Researcher: The target is a HicB-like antitoxin of toxin-antitoxin system domain-containing protein from Clostridia.

Target sequence: MLPQKDLETLSKLPPERLRMVLNFARANLINQKITRRYNVKLDWNEPTDEDGVAGYTVTVPSLPPVVTEGDTREEALENAREAIACYLEYLIITGQPVPESDTEGENMVEVII

Starting minibinder: MSERERRRYNMRLVREFRRLVREIKEAMADEGSDLEDILDLFKDFEKVAIKLFKQFAILAALQ

Computed backbone of the complex, before any changes:
């Protein structure tokens, strides 16, 4: 049973914040690590204007919002790994389904959240 | 802001978001944590999340 003070504090939260707190608590209580693997597409880009910088762009077909860049292949992939993990955490916290792992691909990125 | 500066800013938001997620998980697992302290972390998390998810929504619209 929650202390009366904590119940009063929780009752004053905006509904959206309370929902996020509950989603976070539920995920934490389950205490399960989620492993996902996604195929990524790397594209080398040449500068196109005065502020352009040559580098790699990484897109994730299974996670369209995730687009990252890097000066090297390794930097671009590390940035992609970080952004993928962030996006999956966002999906979990907002109660959205986490896409299943891809089963094959030339460039695979693994994240554990 | 240049394209390179924008990319660095976005990756700083990603890393800050993930740091706050870790801090909240650790605070919730710690029996000694006060509810008010945990809620303060959620306030910080919301600020970062709003900024970051605007960027994700913009990128998704361009796809």
């Amino acid at each position: 049973m929650l202390p009366q003070k904590d119940l009063e504090t929780l009752s004053k939260l905006p509904p959206e914040r309370l929902r996020m707190v509950l989603n976070f608590a539920r995920a934490n209580l389950i205490n399960q690590k989620i492993t996902r693997r996604y195929n990524v597409k790397l594209d080398w880009n040449e500068p196109t204007d005065e502020d352009g910088v040559a580098g790699y762009t990484v897109t994730v077909p299974s996670l369209p919002p995730v687009v990252t860049e890097g000066d090297t292949r390794e930097e671009a992939l590390e940035n992609a790994r970080e952004a993928i993990a962030c996006y999956l955490e966002y999906l979990i916290i907002t109660g959205q389904p986490v896409p299943e792992s891809d089963t094959e691909g030339e460039n695979m990125v693994e994240v554990i959240i | 802001m240049s394209e390179r500066e924008r990319r660095r800013y976005n990756m700083r938001l990603v890393r800050e978001f993930r740091r706050l997620v870790r801090e909240i998980k650790e605070a919730m697992a710690d029996e000694g944590s006060d509810l008010e302290d945990i809620l303060d972390l959620f306030k910080d998390f919301e600020k970062v999340a709003i900024k970051l998810f605007k960027q994700f929504a913009i990128l998704a619209a361009l796809q």

Modeller: All structures and changes in binding here are computational predictions, not measurements.

Researcher: How does L59M, in the binder's second helix, fare?

Modeller: It is predicted to be tolerated, without gain. Methionine rests against target Val67 just as leucine does, so the starting design stays.

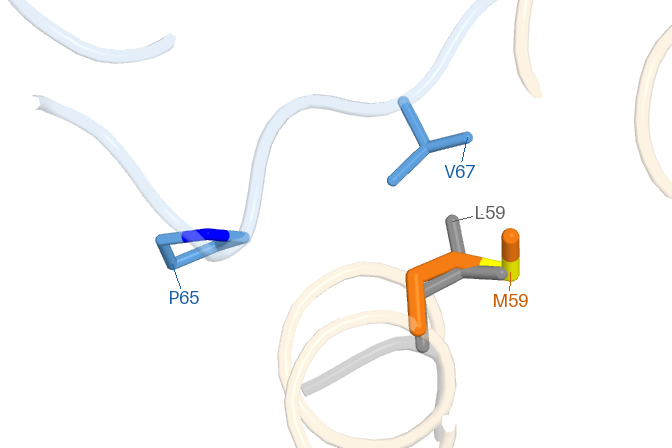
L59M, with the old side chain gray, the new one orange, and target Pro65 and Val67 blue. These views use one predicted model apiece and draw its polar contacts as dashes; the description keeps to bonds found in a majority of the models.

Researcher: What about I24L+A60Y, one mutation in each helix?

Modeller: This candidate performs much like the start. Leucine preserves the hydrophobic contact with target Phe24, while tyrosine meets target Val67 instead of alanine's partner, Pro65.

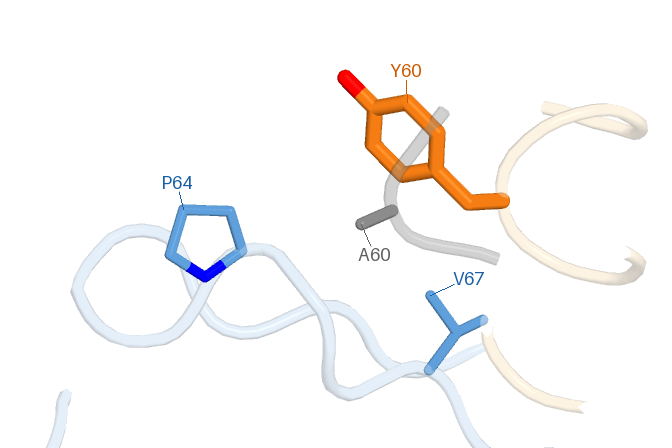
A60Y near target Pro64 and Val67, with the old binder overlaid on the new pose.

Researcher: And E46Q, in the second helix?

Modeller: The modelled interface holds level. Glutamine trades the salt bridge to target Arg17 for a hydrogen bond and packing, and still touches target Met20. The negative charge appears dispensable.

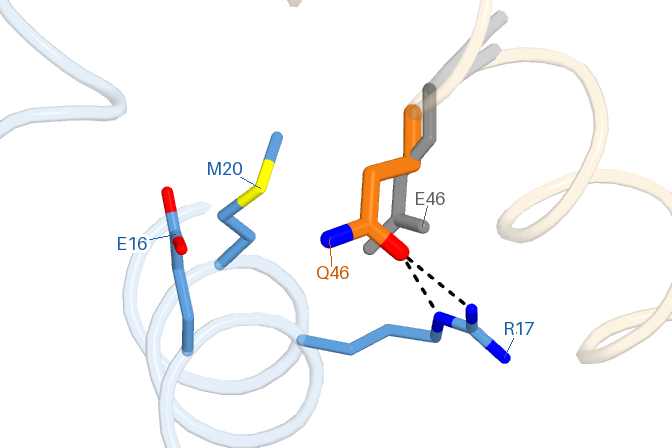
E46Q beside target Glu16, Arg17 and Met20.

Researcher: What does E3D do, early in the first helix?

Modeller: It makes little predicted difference. Glutamate sits near the like-charged target Asp51. The shorter aspartate loses that close approach but only grazes target Val53.

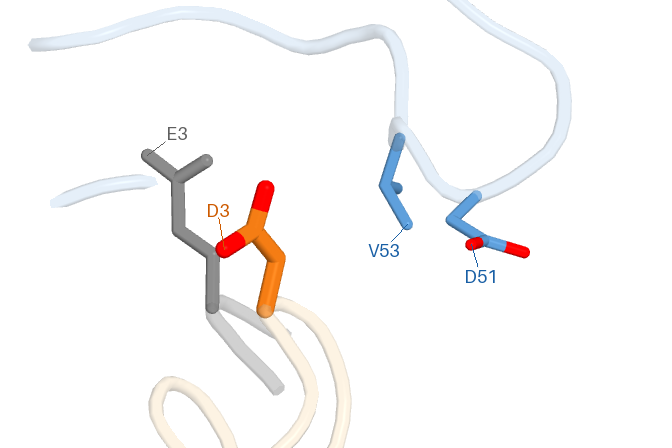
E3D with target Asp51 and Val53.

Researcher: How about R18A+L35V, in the first and second helices respectively?

Modeller: The pair is predicted to be tolerated. Alanine gives up a salt bridge to target Glu89, and valine keeps target Asp6 but loses Thr9 and Leu10. Binder Lys25 now pairs with that glutamate, which may compensate.

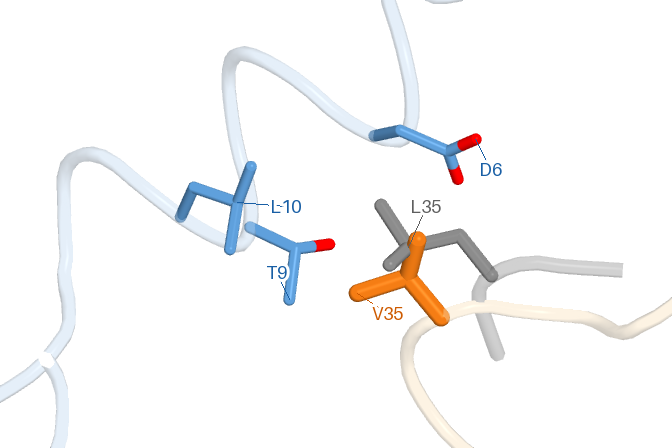
L35V near target Asp6, Thr9 and Leu10.

Researcher: What happens with F56Y, in the second helix?

Modeller: It roughly matches the start in silico. The more polar ring stays against target Pro65, though it no longer contacts Tyr87.

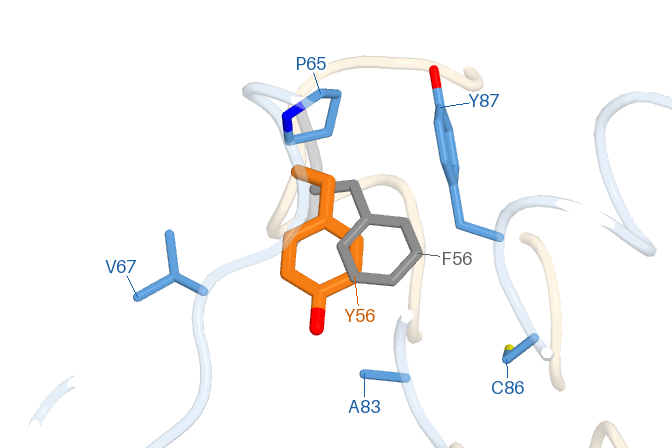
F56Y among target Pro65, Val67, Ala83, Cys86 and Tyr87.

Researcher: And S2H+K25N, in the opening loop and first helix?

Modeller: The predicted effect is neutral. Histidine leans on target Asp51, which serine hardly reaches. Asparagine keeps lysine's contact with target Phe24 and adds a hydrogen bond to target Asn28. Extra contacts need not bring a gain.

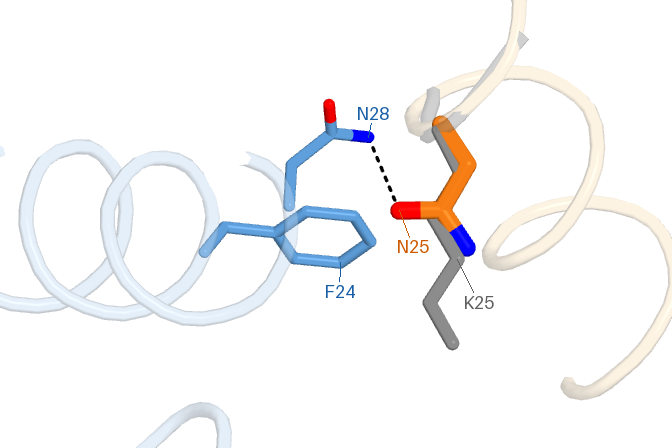
K25N beside target Phe24 and Asn28.

Researcher: What comes of M28R, late in the first helix?

Modeller: The modelled interface deteriorates. Methionine lies against target Phe24 and Ala25, whereas arginine only brushes Phe24. A charged side chain probably suits this nonpolar patch poorly.

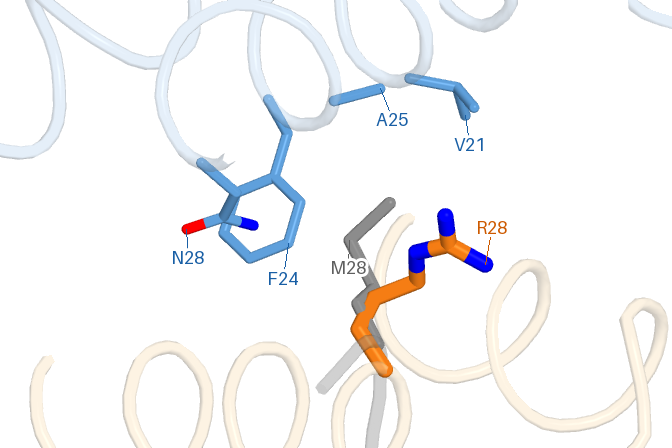
M28R near target Val21, Phe24, Ala25 and Asn28.

Researcher: How does R18Y compare?

Modeller: It underperforms in silico. Tyrosine retains target Ala85 and Cys86 and hydrogen-bonds to the backbone of Glu82, but loses the Glu89 salt bridge. The candidate with alanine here also lacks that bridge, so the difference may lie in the ring's bulk or the absence of a replacement bridge.

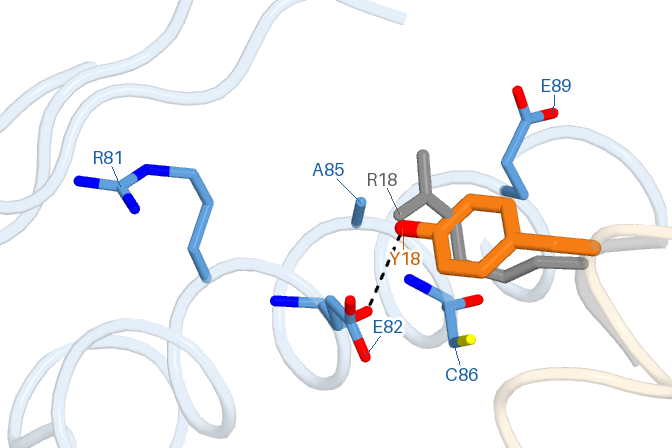
R18Y with target Arg81, Glu82, Ala85, Cys86 and Glu89.

Researcher: And I24R, in the same helix?

Modeller: It is predicted to be severely damaging. Arginine still contacts target Phe24, while binder Arg7 loses its salt bridge to target Glu69. Since isoleucine and leucine both fit here, placing a charge in a hydrophobic contact is a likely cost.

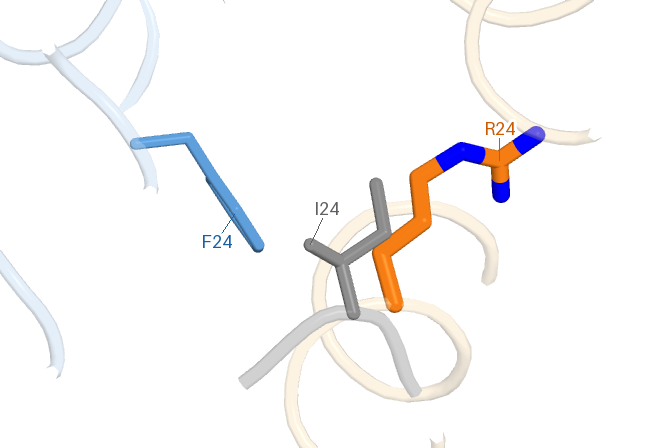
I24R beside target Phe24.

Researcher: What about V21A+L35H, one in each helix?

Modeller: This candidate underperforms the start in silico. Alanine scarcely reaches valine's partners, target Phe24 and Glu89. Histidine hydrogen-bonds to target Asp6 but loses Thr9 and Leu10. The candidate with valine at 35 tolerates those same losses, which hints at position 21, but neither mutation is isolated.

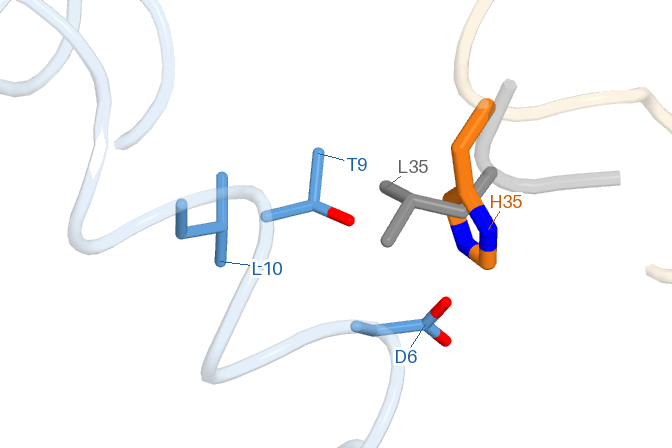
L35H near target Asp6, Thr9 and Leu10.

Researcher: How does A29T+F45L fare, again one in each helix?

Modeller: The modelled interface improves, making this the best design so far. Threonine grazes target Asn28, where alanine has no steady contact, and leucine touches target Ile93 more lightly than phenylalanine. These contacts do not explain the gain, and neither mutation can take sole credit. Both carry forward.

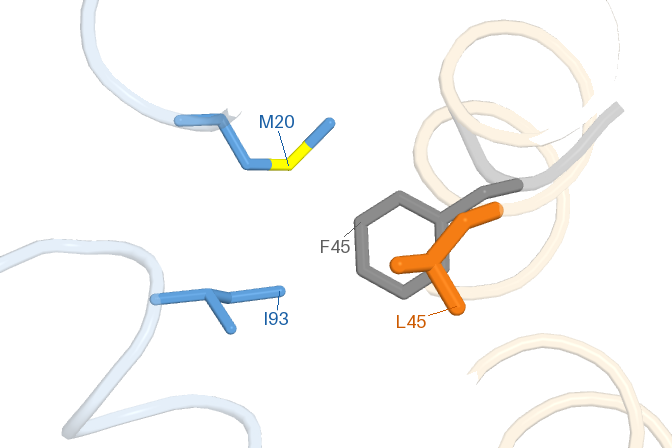
F45L with target Met20 and Ile93.

Researcher: What does L59M do on that background?

Modeller: Here it is predicted to be advantageous, and it is kept. Methionine retains target Val67 and also reaches Pro65, so its longer, flexible chain may cover this hydrophobic surface better. Binder Arg4 also gains a salt bridge to target Asp51. The same mutation is neutral in the starting design, so its value seems to depend on context.

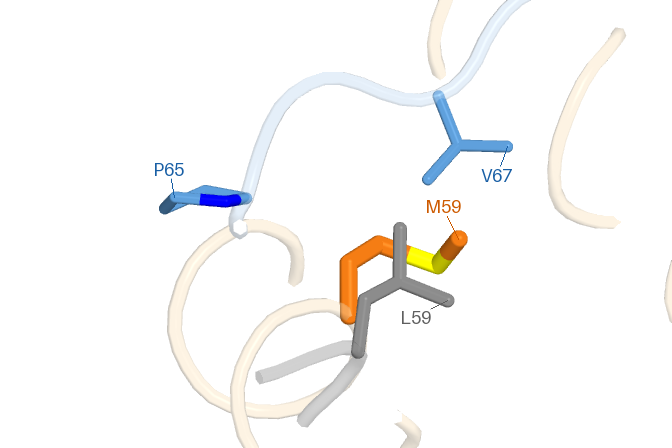
L59M near target Pro65 and Val67, with the old binder overlaid on the new pose.

Researcher: And F53G, within the second helix?

Modeller: It outperforms the best design so far in silico and carries forward. Phenylalanine rests on target Tyr90, which glycine hardly contacts. Less packing does not explain a gain, especially as glycine usually destabilizes helices.

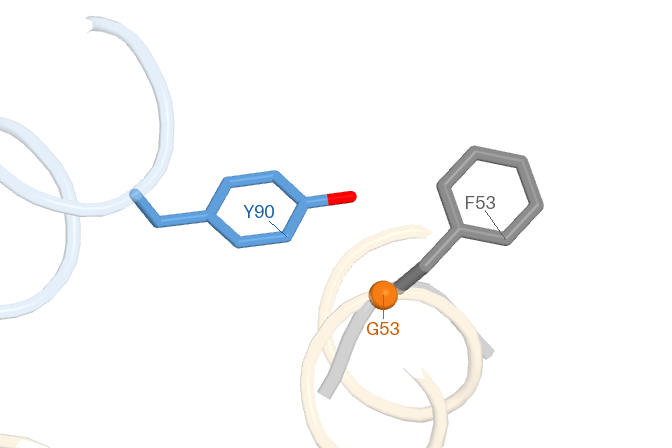
F53G beside target Tyr90.

Researcher: What follows from E46D+F56L, both in that helix?

Modeller: The pair is predicted to be damaging and is dropped. Aspartate keeps the salt bridge to target Arg17, and leucine still meets target Pro65, Tyr87 and Tyr90. However, binder Met11 loses target Glu82, and binder Ala60 loses target Pro65. The smaller side chains may fit less snugly, though their effects cannot be separated.

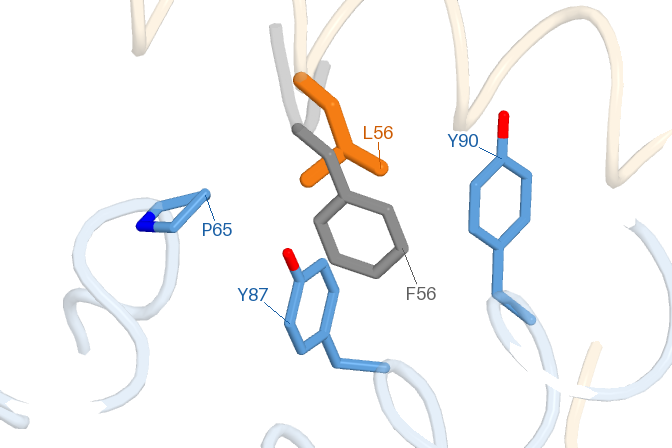
F56L among target Pro65, Tyr87 and Tyr90.

Researcher: How about A60I, near that helix's end?

Modeller: The modelled interface is about as good as before, so alanine stays. Isoleucine contacts the same target residue, Pro65, and its added bulk finds no new partner.

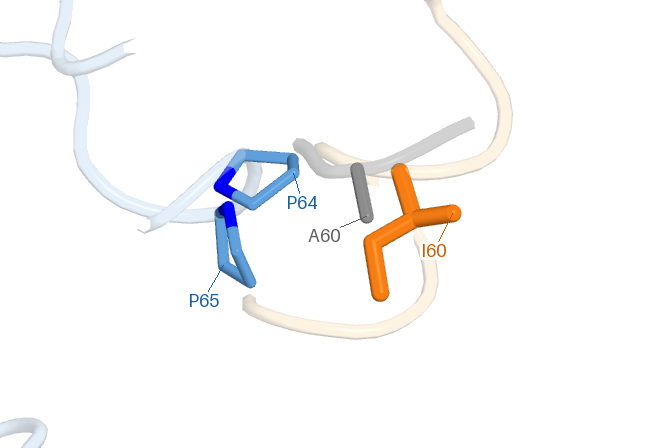
A60I with target Pro64 and Pro65.

Researcher: And R7M+Q63F, in the first helix and terminal loop?

Modeller: This candidate roughly ties with the best design so far in silico and is not adopted. Methionine exchanges the salt bridge to target Glu69 for packing along the strand from Val67 to Glu69. Phenylalanine meets target Thr59 and Val67 in place of glutamine's partner, Pro64. The new packing may offset the lost charge pair.

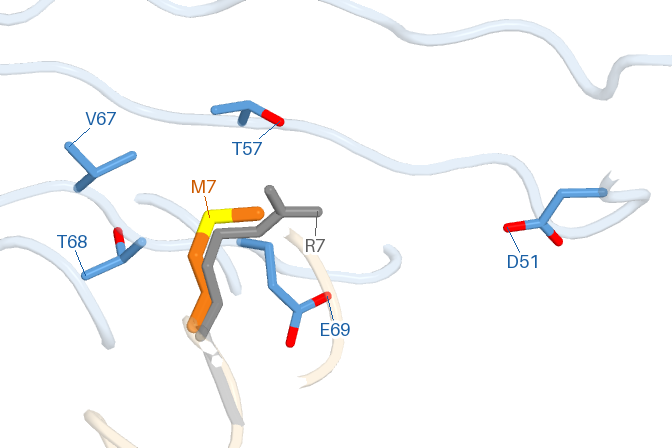
R7M near target Asp51, Thr57, Val67, Thr68 and Glu69.

Researcher: Which design is best overall?

Modeller: The one carrying A29T+F45L+F53G+L59M, which far outperforms the start in silico.

Its sequence: MSERERRRYNMRLVREFRRLVREIKEAMTDEGSDLEDILDLFKDLEKVAIKLGKQFAIMAALQ

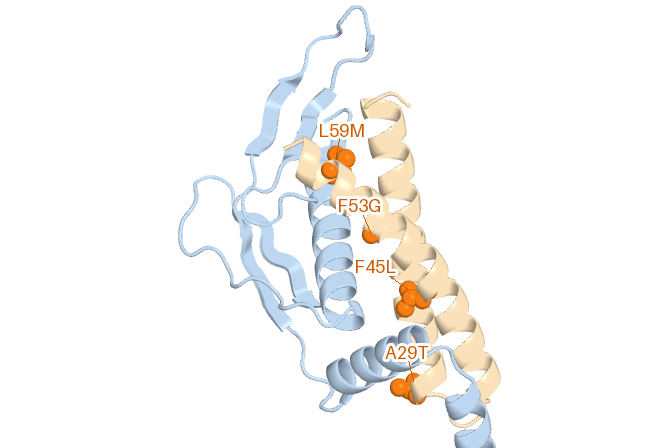
The final complex, with the target pale blue, the binder pale orange, and side chains that differ from the start as orange spheres.

Researcher: What does this target want from a binder?

Modeller: The predictions favor hydrophobic cover around target Phe24, supplied by binder Val21, Ile24, Met28 and Phe42. Binder Val14 and Phe17 offer similar packing around target Cys86. Near target Pro65 and Val67, the favored binder has an aromatic ring at 56 and methionine at 59. It also has glycine at 53, and threonine at 29 together with leucine at 45, for reasons the contacts leave unclear.

Binder Arg7, Arg15, Arg18 and Glu46 form salt bridges with target Glu69, Glu82, Glu89 and Arg17, respectively, although some candidates hold level without the charge at 7, 18 or 46.

The predictions disfavor arginine at binder position 28 and especially at 24, tyrosine at 18, and the pairs V21A+L35H and E46D+F56L.